Designing a nanobody against the toxin RelE

The target is RelE from a Chromatiales bacterium, the toxin of a toxin-antitoxin addiction module. The site spans two helices, the loop between them and the neighbouring N-terminal strand, with part of the C-terminal tail close by.

Target sequence: MKLSFTSRASDDVQSIARFYARLHRSLGVDFINELYRTVSHLPANPELAPRVFRAYRRLTLRRFPYYVIYRIDREANLIRIAAVFHQHRRPDDWRGRVEEPTATYKITRIAA

Starting nanobody: EVQLVESGGGLVQAGGSLRLSCVASGITIENSFLAWYRQPPGNERDWVATIWEDDTAYADSVKGRFTVSRDNAKNTLYLQMNSLEPEDTATYYCWDFLANIWGQGTLVTVSS

Backbone model:
């Protein structure tokens, strides 16, 4: 089972990493590494986190005050990361995003 | 398909220099989260350096000796390694975080 980020989730990661890099040059990379370490468990254990809204589940980052929102797409054999958002934001901030039509699969490297 | 291909590894004496290259195809590296990792013999992969937009970060063990850069026109990531030490002996990989794509690696051996 592979990981994929929606284009909006990719934008979330880039924005957060830029925010931390401006505070201290190593924090942007620390955020990226912590995010990767956290989501890298999902292919082997897709149901690691409980569902919190429809088919979406929420993981907590240990070192940063952010949640990762994901779902399991069993037909495509993918873990889809839909959002990464600050833990003090309201759930409605990302729920509207995941109610939009057409799941977005952004890999800037697979732009066939 | 997305591919990352490392080159530039080899045998070098302690104190020497090497420049590694990672050529990407199927993606555009300009907006990617790219990193160098290395795997010493018999050990796990360790983070070496990350480049993201204009920001770079380095592992403490390589700071001041290694420089990561990219050439967007050639779609290529570089790692300039100076003042090499025997503990830098490893297979070096380039990695794209959001696509979770690794290269096949290039072996660097530093002899004393």
């Amino acid at each position: 089972m592979k990981l994929s980020f929606t284009s909006r989730a990719s934008d979330d990661v880039q924005s957060i990493a830029r925010f931390y890099a401006r505070l201290h040059r190593s924090l942007g990379v620390d955020f990226i590494n912590e995010l990767y370490r956290t989501v890298s468990h999902l292919p082997a254990n897709p149901e690691l986190a409980p569902r919190v809204f429809r088919a979406y589940r929420r993981l907590t980052l240990r070192r940063f005050p952010y949640y990762v929102i994901y779902r399991i797409d069993r037909e495509a054999n993918l873990i889809r990361i839909a959002a990464v958002f600050h833990q003090h934001r309201r759930p409605d901030d990302w729920r509207g995003r995941v109610e939009e039509p057409t799941a977005t699969y952004k890999i800037t490297r697979i732009a066939a | 398909e997305v591919q990352l291909v490392e080159s530039g590894g080899g045998l070098v004496q302690a104190g020497g220099s090497l420049r590694l290259s990672c050529v990407a195809s199927g993606i555009t590296i300009e907006n990617s989260f790219l990193a160098w990792y290395r795997q010493p013999p018999g050990n796990e992969r360790d983070w070496v350096a990350t480049i993201w937009e204009d920001d770079t970060a380095y592992a403490d063990s390589v700071k001041g000796r290694f420089t990561v850069s990219r050439d967007n026109a050639k779609n290529t990531l570089y790692l300039q390694m100076n003042s090499l030490e025997p503990e830098d002996t490893a297979t070096y990989y380039c990695w794209d975080f959001l696509a979770n794509i690794w290269g096949q690696g290039t072996l660097v051996t530093v002899s004393s």

Numbering runs sequentially along each chain, without an antibody scheme. All structures and outcomes here come from computation, not from measured affinities. Every swap is in the binder, and each variant is compared with the parent sequence, meaning the best design so far.

1. For this binder, Ser32Asn with Asp96Val and Ala99Tyr is predicted to hinder binding. In the parent, CDR1's Ser32 hydrogen-bonds to target Arg109, which Asp96 and Ala99 in CDR3 only graze. The variant has no reliable placement. Disturbing the surroundings of that arginine may be costly, but no single swap can be blamed.

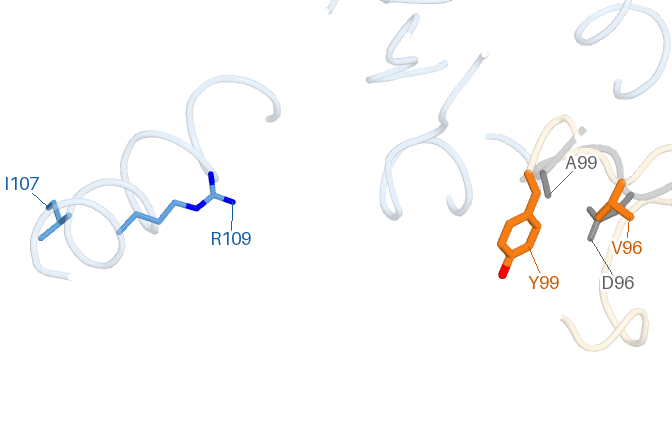
Ala99Tyr and Asp96Val near target Ile107 and Arg109, with old side chains gray, new ones orange and target residues blue. In every panel, a dashed line is a polar contact in that particular model; some don't hold up in repeat predictions, and the text doesn't count them.

2. The predicted outcome for Phe33Ile plus Phe97Gly is a loss. Phe33 in CDR1 lies against target Val13, Gln14, Ala17 and Ile32, while Phe97 in CDR3 covers target Phe5, Ile32, Leu35 and Tyr36. The variant cannot be positioned with confidence. Isoleucine is smaller and glycine has no side chain, so much of this largely hydrophobic surface is probably left uncovered.

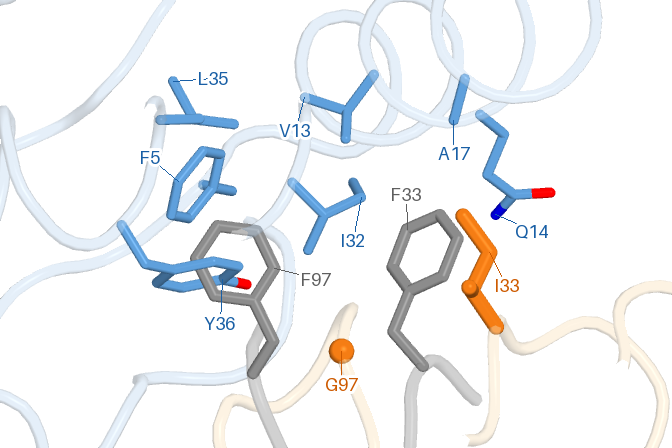
Phe33Ile and Phe97Gly with target Phe5, Val13, Gln14, Ala17, Ile32, Leu35 and Tyr36.

3. With Asp55Leu and Asp96Ala, the predicted hold on the target is about unchanged. Asp55 in CDR2 only brushes target Ala21, and Asp96 is similarly marginal at target Arg109. Neither acid seems essential at this stage, although the variant's pose is uncertain. The parent stays.

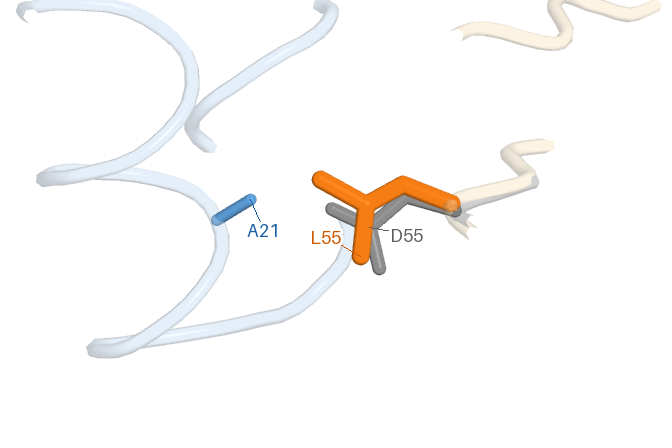
Asp55Leu beside target Ala21, with the variant laid onto the earlier design's pose.

4. Next is Leu98Tyr, and predicted affinity worsens. This CDR3 leucine rests against target Phe5, and the tyrosine version finds no dependable pose. A longer, rigid ring with a polar tip may fit poorly where a compact aliphatic side chain sits.

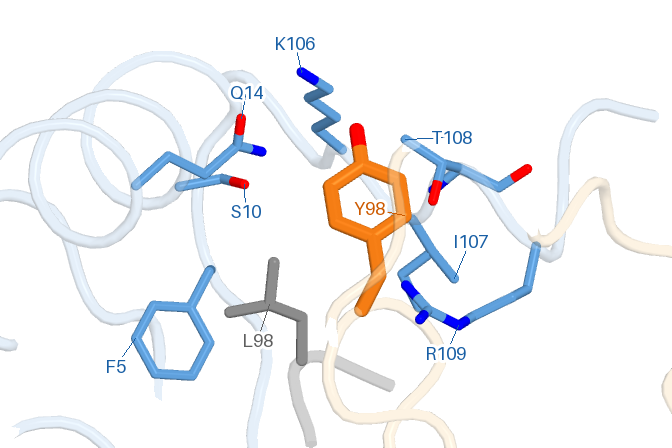
Leu98Tyr laid onto the earlier design's pose, near target Phe5, Ser10, Gln14 and Lys106 through Arg109.

5. All told, the Asn100Thr variant is predicted to bind far more strongly. Asn100 in CDR3 has no lasting contact, whereas threonine hydrogen-bonds to the backbone of target Leu3 and nestles against Leu3 and Phe5. Binder Leu98 also gains contact with target Ser10 and Gln14. Threonine's hydroxyl and methyl groups plausibly suit a strand that offers both exposed backbone and greasy side chains. This becomes the parent sequence.

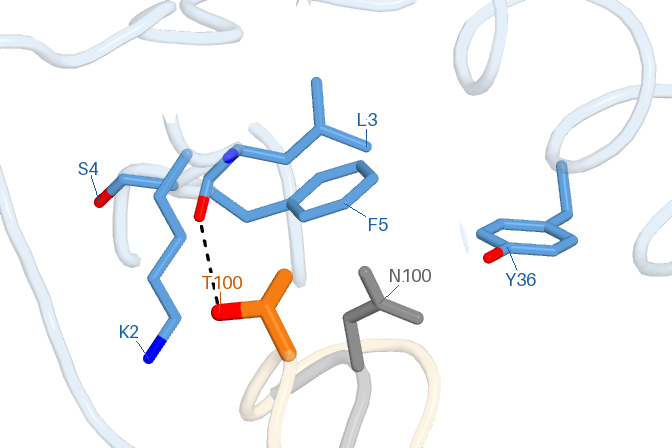
Asn100Thr beside target Lys2, Leu3, Ser4, Phe5 and Tyr36.

6. Ala57Val with Phe97Arg is expected to hinder binding severely. Ala57 in CDR2 lightly touches target Val29 and Asn33, and Phe97 fills the patch formed by target Phe5, Ile32, Leu35 and Tyr36. No trustworthy pose emerges. Putting a charge into that hydrophobic patch is the likelier problem, though valine could contribute.

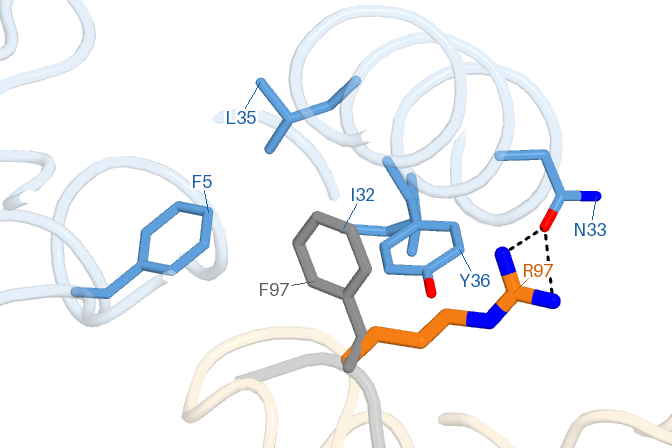
Phe97Arg with target Phe5, Ile32, Asn33, Leu35 and Tyr36.

7. Against the parent, the computed outcome for Thr56Trp plus Ala57Ser is a gain. In CDR2, Thr56 skims target Ser26 and Val29, and tryptophan extends that light contact to Arg25. Ser57 stays loosely beside target Val29 and Asn33 and adds Asp30. Such faint contacts do not really explain the result or separate the swaps. Both are carried forward.

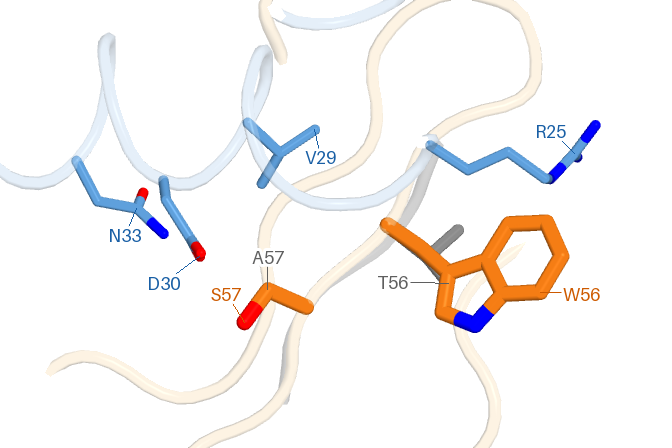
Ala57Ser and Thr56Trp near target Arg25, Val29, Asp30 and Asn33.

8. With Glu53Asn, Trp56Thr and Thr100Asn, the modelled hold loosens sharply. The swaps remove the acid in CDR2 that forms a salt bridge with target Arg18, the tryptophan near target Arg25, and the threonine at target Leu3 and Phe5. The variant's position is unresolved. Reversing the swap from variant 5 could account for much of this, so the salt bridge's own worth remains unknown.

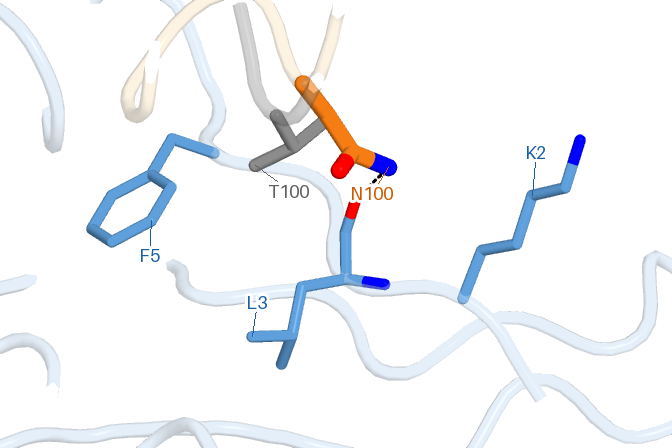
Thr100Asn beside target Lys2, Leu3 and Phe5.

9. Next is Ile27Asp, and predicted affinity is roughly maintained. Neither residue at this CDR1 position makes steady contact with the target, which probably explains why such a large chemical change matters so little. The parent keeps isoleucine.

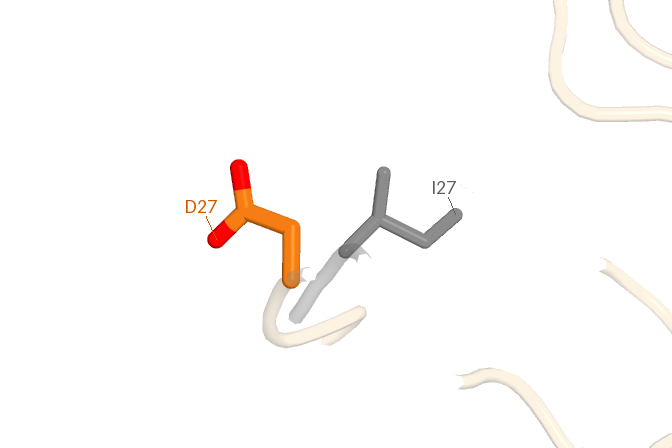
Ile27Asp, with no target residue close enough to draw.

10. Overall, the variant with Asp54Thr and Ser57Tyr is predicted to bind far more weakly. In CDR2, Asp54 grazes target Arg25, and Ser57 sits just within reach of target Val29, Asp30 and Asn33. The new complex is too uncertain to read. Tyrosine may crowd the helix, and losing an acid near an arginine may add to the cost.

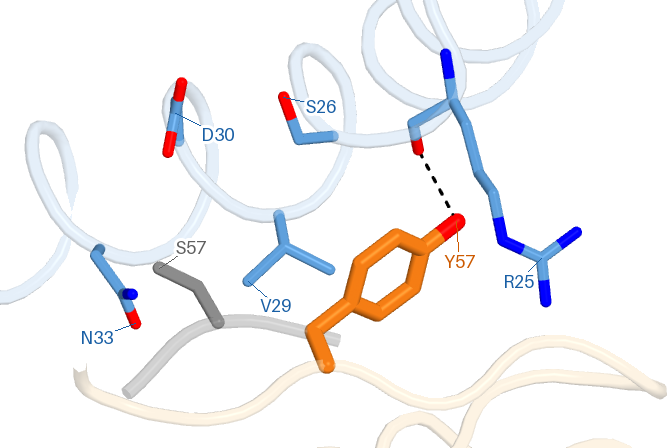
Ser57Tyr with target Arg25, Ser26, Val29, Asp30 and Asn33.

11. For this binder, Asp55Ser is predicted to hinder binding. In the current parent, Asp55 leans against target Val29. Serine instead hydrogen-bonds to the backbone of target Arg25 and Val29. The smaller side chain may give up useful surface contact, and new hydrogen bonds need not pay off when they replace bonds to water.

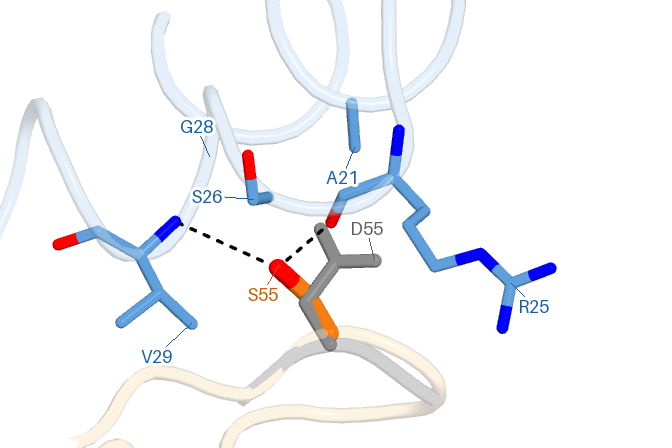
Asp55Ser with target Ala21, Arg25, Ser26, Gly28 and Val29.

12. The modelled outcome for Asp55Glu, Ser57Ala and Thr100Asn together is a large loss. In the parent, Asp55 meets target Val29, Ser57 lies lightly beside it, and Thr100 grips the target strand at Leu3 and Phe5. No convincing pose is found. As in variant 8, losing Thr100 is the main suspect, so this says little about the other swaps.

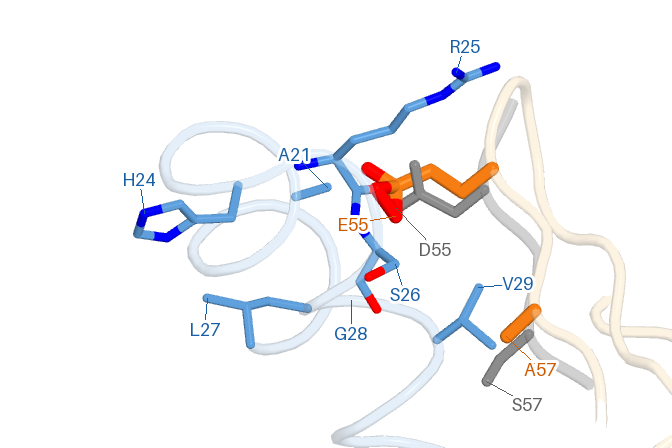
Asp55Glu and Ser57Ala near target Ala21 and His24 through Val29.

13. With Ser32Ala, Asp55Phe and Phe97Tyr, the predicted hold tightens. Ser32 has no steady contact in this parent, and neither does alanine. Phe55 trades the aspartate's contact with target Val29 for Ala21 and Arg25, whose nonpolar portions can accommodate a ring. Tyr97 keeps the contacts with target Ile32 and Tyr36 and adds a hydrogen bond to Asn33. Either aromatic swap could be responsible, and all three swaps pass into the parent sequence.

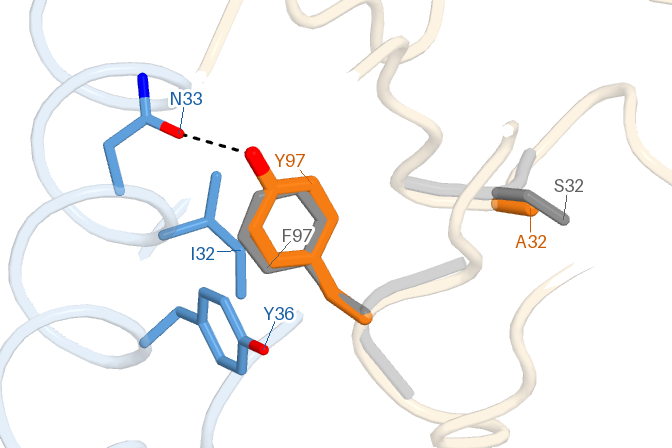
Phe97Tyr and Ser32Ala, with target Ile32, Asn33 and Tyr36.

14. Next come Asp54Tyr and Thr100Gln, and predicted affinity worsens greatly. Asp54 has a backbone hydrogen bond with target Arg25, while tyrosine makes no stable contact. Gln100 still lies against target Leu3 and Phe5 but lacks threonine's hydrogen bond to the Leu3 backbone, perhaps because its polar group sits too far out. Either lost bond could matter.

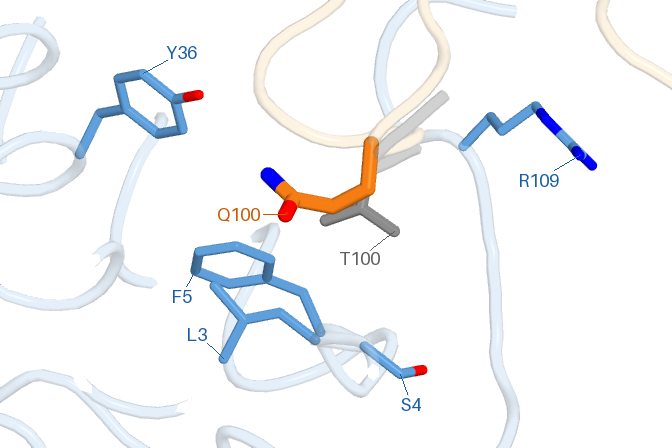
Thr100Gln with target Leu3, Ser4, Phe5, Tyr36 and Arg109.

15. All told, the variant with Gly26Met, Phe33Tyr and Thr50Met is expected to bind much more weakly. Position 26 in CDR1 loses a faint touch on target Ala111. Tyr33 keeps target Gln14 and Ile32 but loses Val13 and Ala17. In CDR2, Met50 retains target Val29 and adds Ile32, but gives up threonine's hydrogen bond to Asn33. Binder Trp47 gains target Val29 and binder Trp52 gains Gly28 and Ile32, while the Asp54 bond to target Arg25 and the Leu98 contact with target Phe5 disappear. The bulkier side chains appear to shift the whole fit.

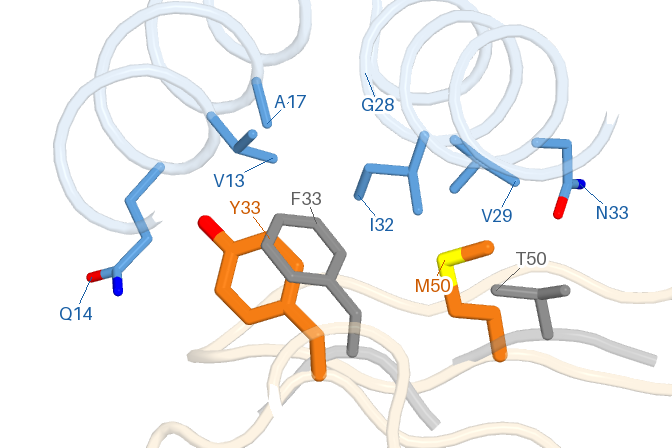
Phe33Tyr and Thr50Met with target Val13, Gln14, Ala17, Gly28, Val29, Ile32 and Asn33.

16. Asn31Ser with Ser57Tyr is predicted to hinder binding badly. Position 31 in CDR1 loses a glancing contact with target Gln14. Where Ser57 only skims target Val29, tyrosine spreads over Arg25, Ser26 and Val29 and hydrogen-bonds to the Arg25 backbone. Binder Leu98 gains target Gln14, but binder Phe33 loses target Val13 and Gln14, and framework Trp47 loses target Asn33. The ring may be levering the binder away from more valuable contacts. That would fit variant 10, though Tyr57 is never tested alone.

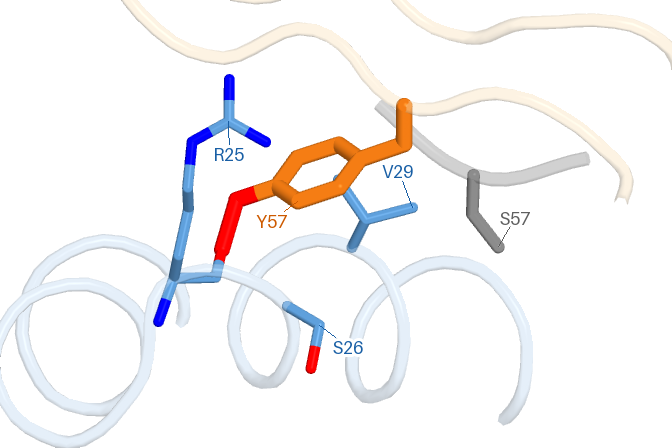
Ser57Tyr beside target Arg25, Ser26 and Val29.

17. The predicted outcome for Trp95Phe, compared with the parent, is a wash. Either ring at this CDR3 position rests against target Tyr36, although framework Tyr37 loses its contact with that residue in the variant. The smaller aromatic seems sufficient but offers no clear advantage, so tryptophan stays.

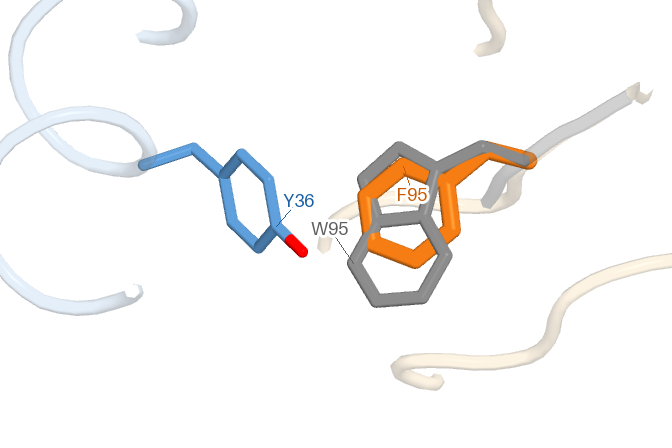
Trp95Phe beside target Tyr36.

The best design overall is variant 13, which carries Ser32Ala, Asp55Phe, Thr56Trp, Ala57Ser, Phe97Tyr and Asn100Thr. Its interface is modelled with confidence, and it is predicted to bind far better than the starting nanobody.

Final sequence: EVQLVESGGGLVQAGGSLRLSCVASGITIENAFLAWYRQPPGNERDWVATIWEDFWSYADSVKGRFTVSRDNAKNTLYLQMNSLEPEDTATYYCWDYLATIWGQGTLVTVSS

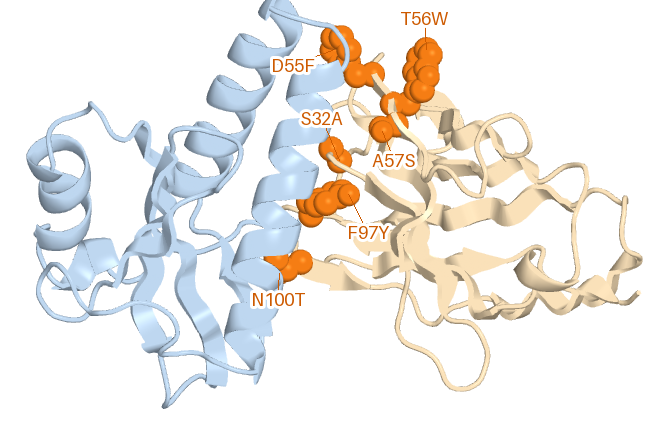
The final complex, with the target pale blue, the binder pale orange and side chains that differ from the start shown as orange spheres.

So what does this target want? The predictions favor hydrophobic coverage of its helices and strand, with well-placed polar contacts around it. The clearest preference is threonine at binder position 100, which meets both the backbone and the side chains of the target's N-terminal strand. Next to it, they favor Leu98 against target Phe5, Ser10 and Val13.

On the helices, the favored design puts Phe33 over target Val13, Gln14, Ala17 and Ile32, and Tyr97 against target Ile32 and Tyr36, with a hydrogen bond to Asn33. Either tryptophan or phenylalanine serves at position 95. Framework Tyr37 and Trp47 add contacts with target Tyr36 and Asn33, respectively.

In CDR2, Thr50 meets target Val29 and hydrogen-bonds to Asn33, Trp52 lies against target Ala17 and Arg18, and Glu53 pairs with that arginine. Asp54 and Phe55 engage target Arg25, and Trp56 with a small Ser57 completes the loop. Most of these CDR2 choices are not tested individually.

The predictions argue against asparagine at binder position 100, tyrosine at 98 and serine at 55. With less certainty, because the swaps come in groups, they also disfavor glutamine at 100, glycine or arginine at 97, tyrosine at 57, and replacing Phe33, Thr50 or Asp54. An added local contact is worth having only if the rest of the modelled interface stays in place.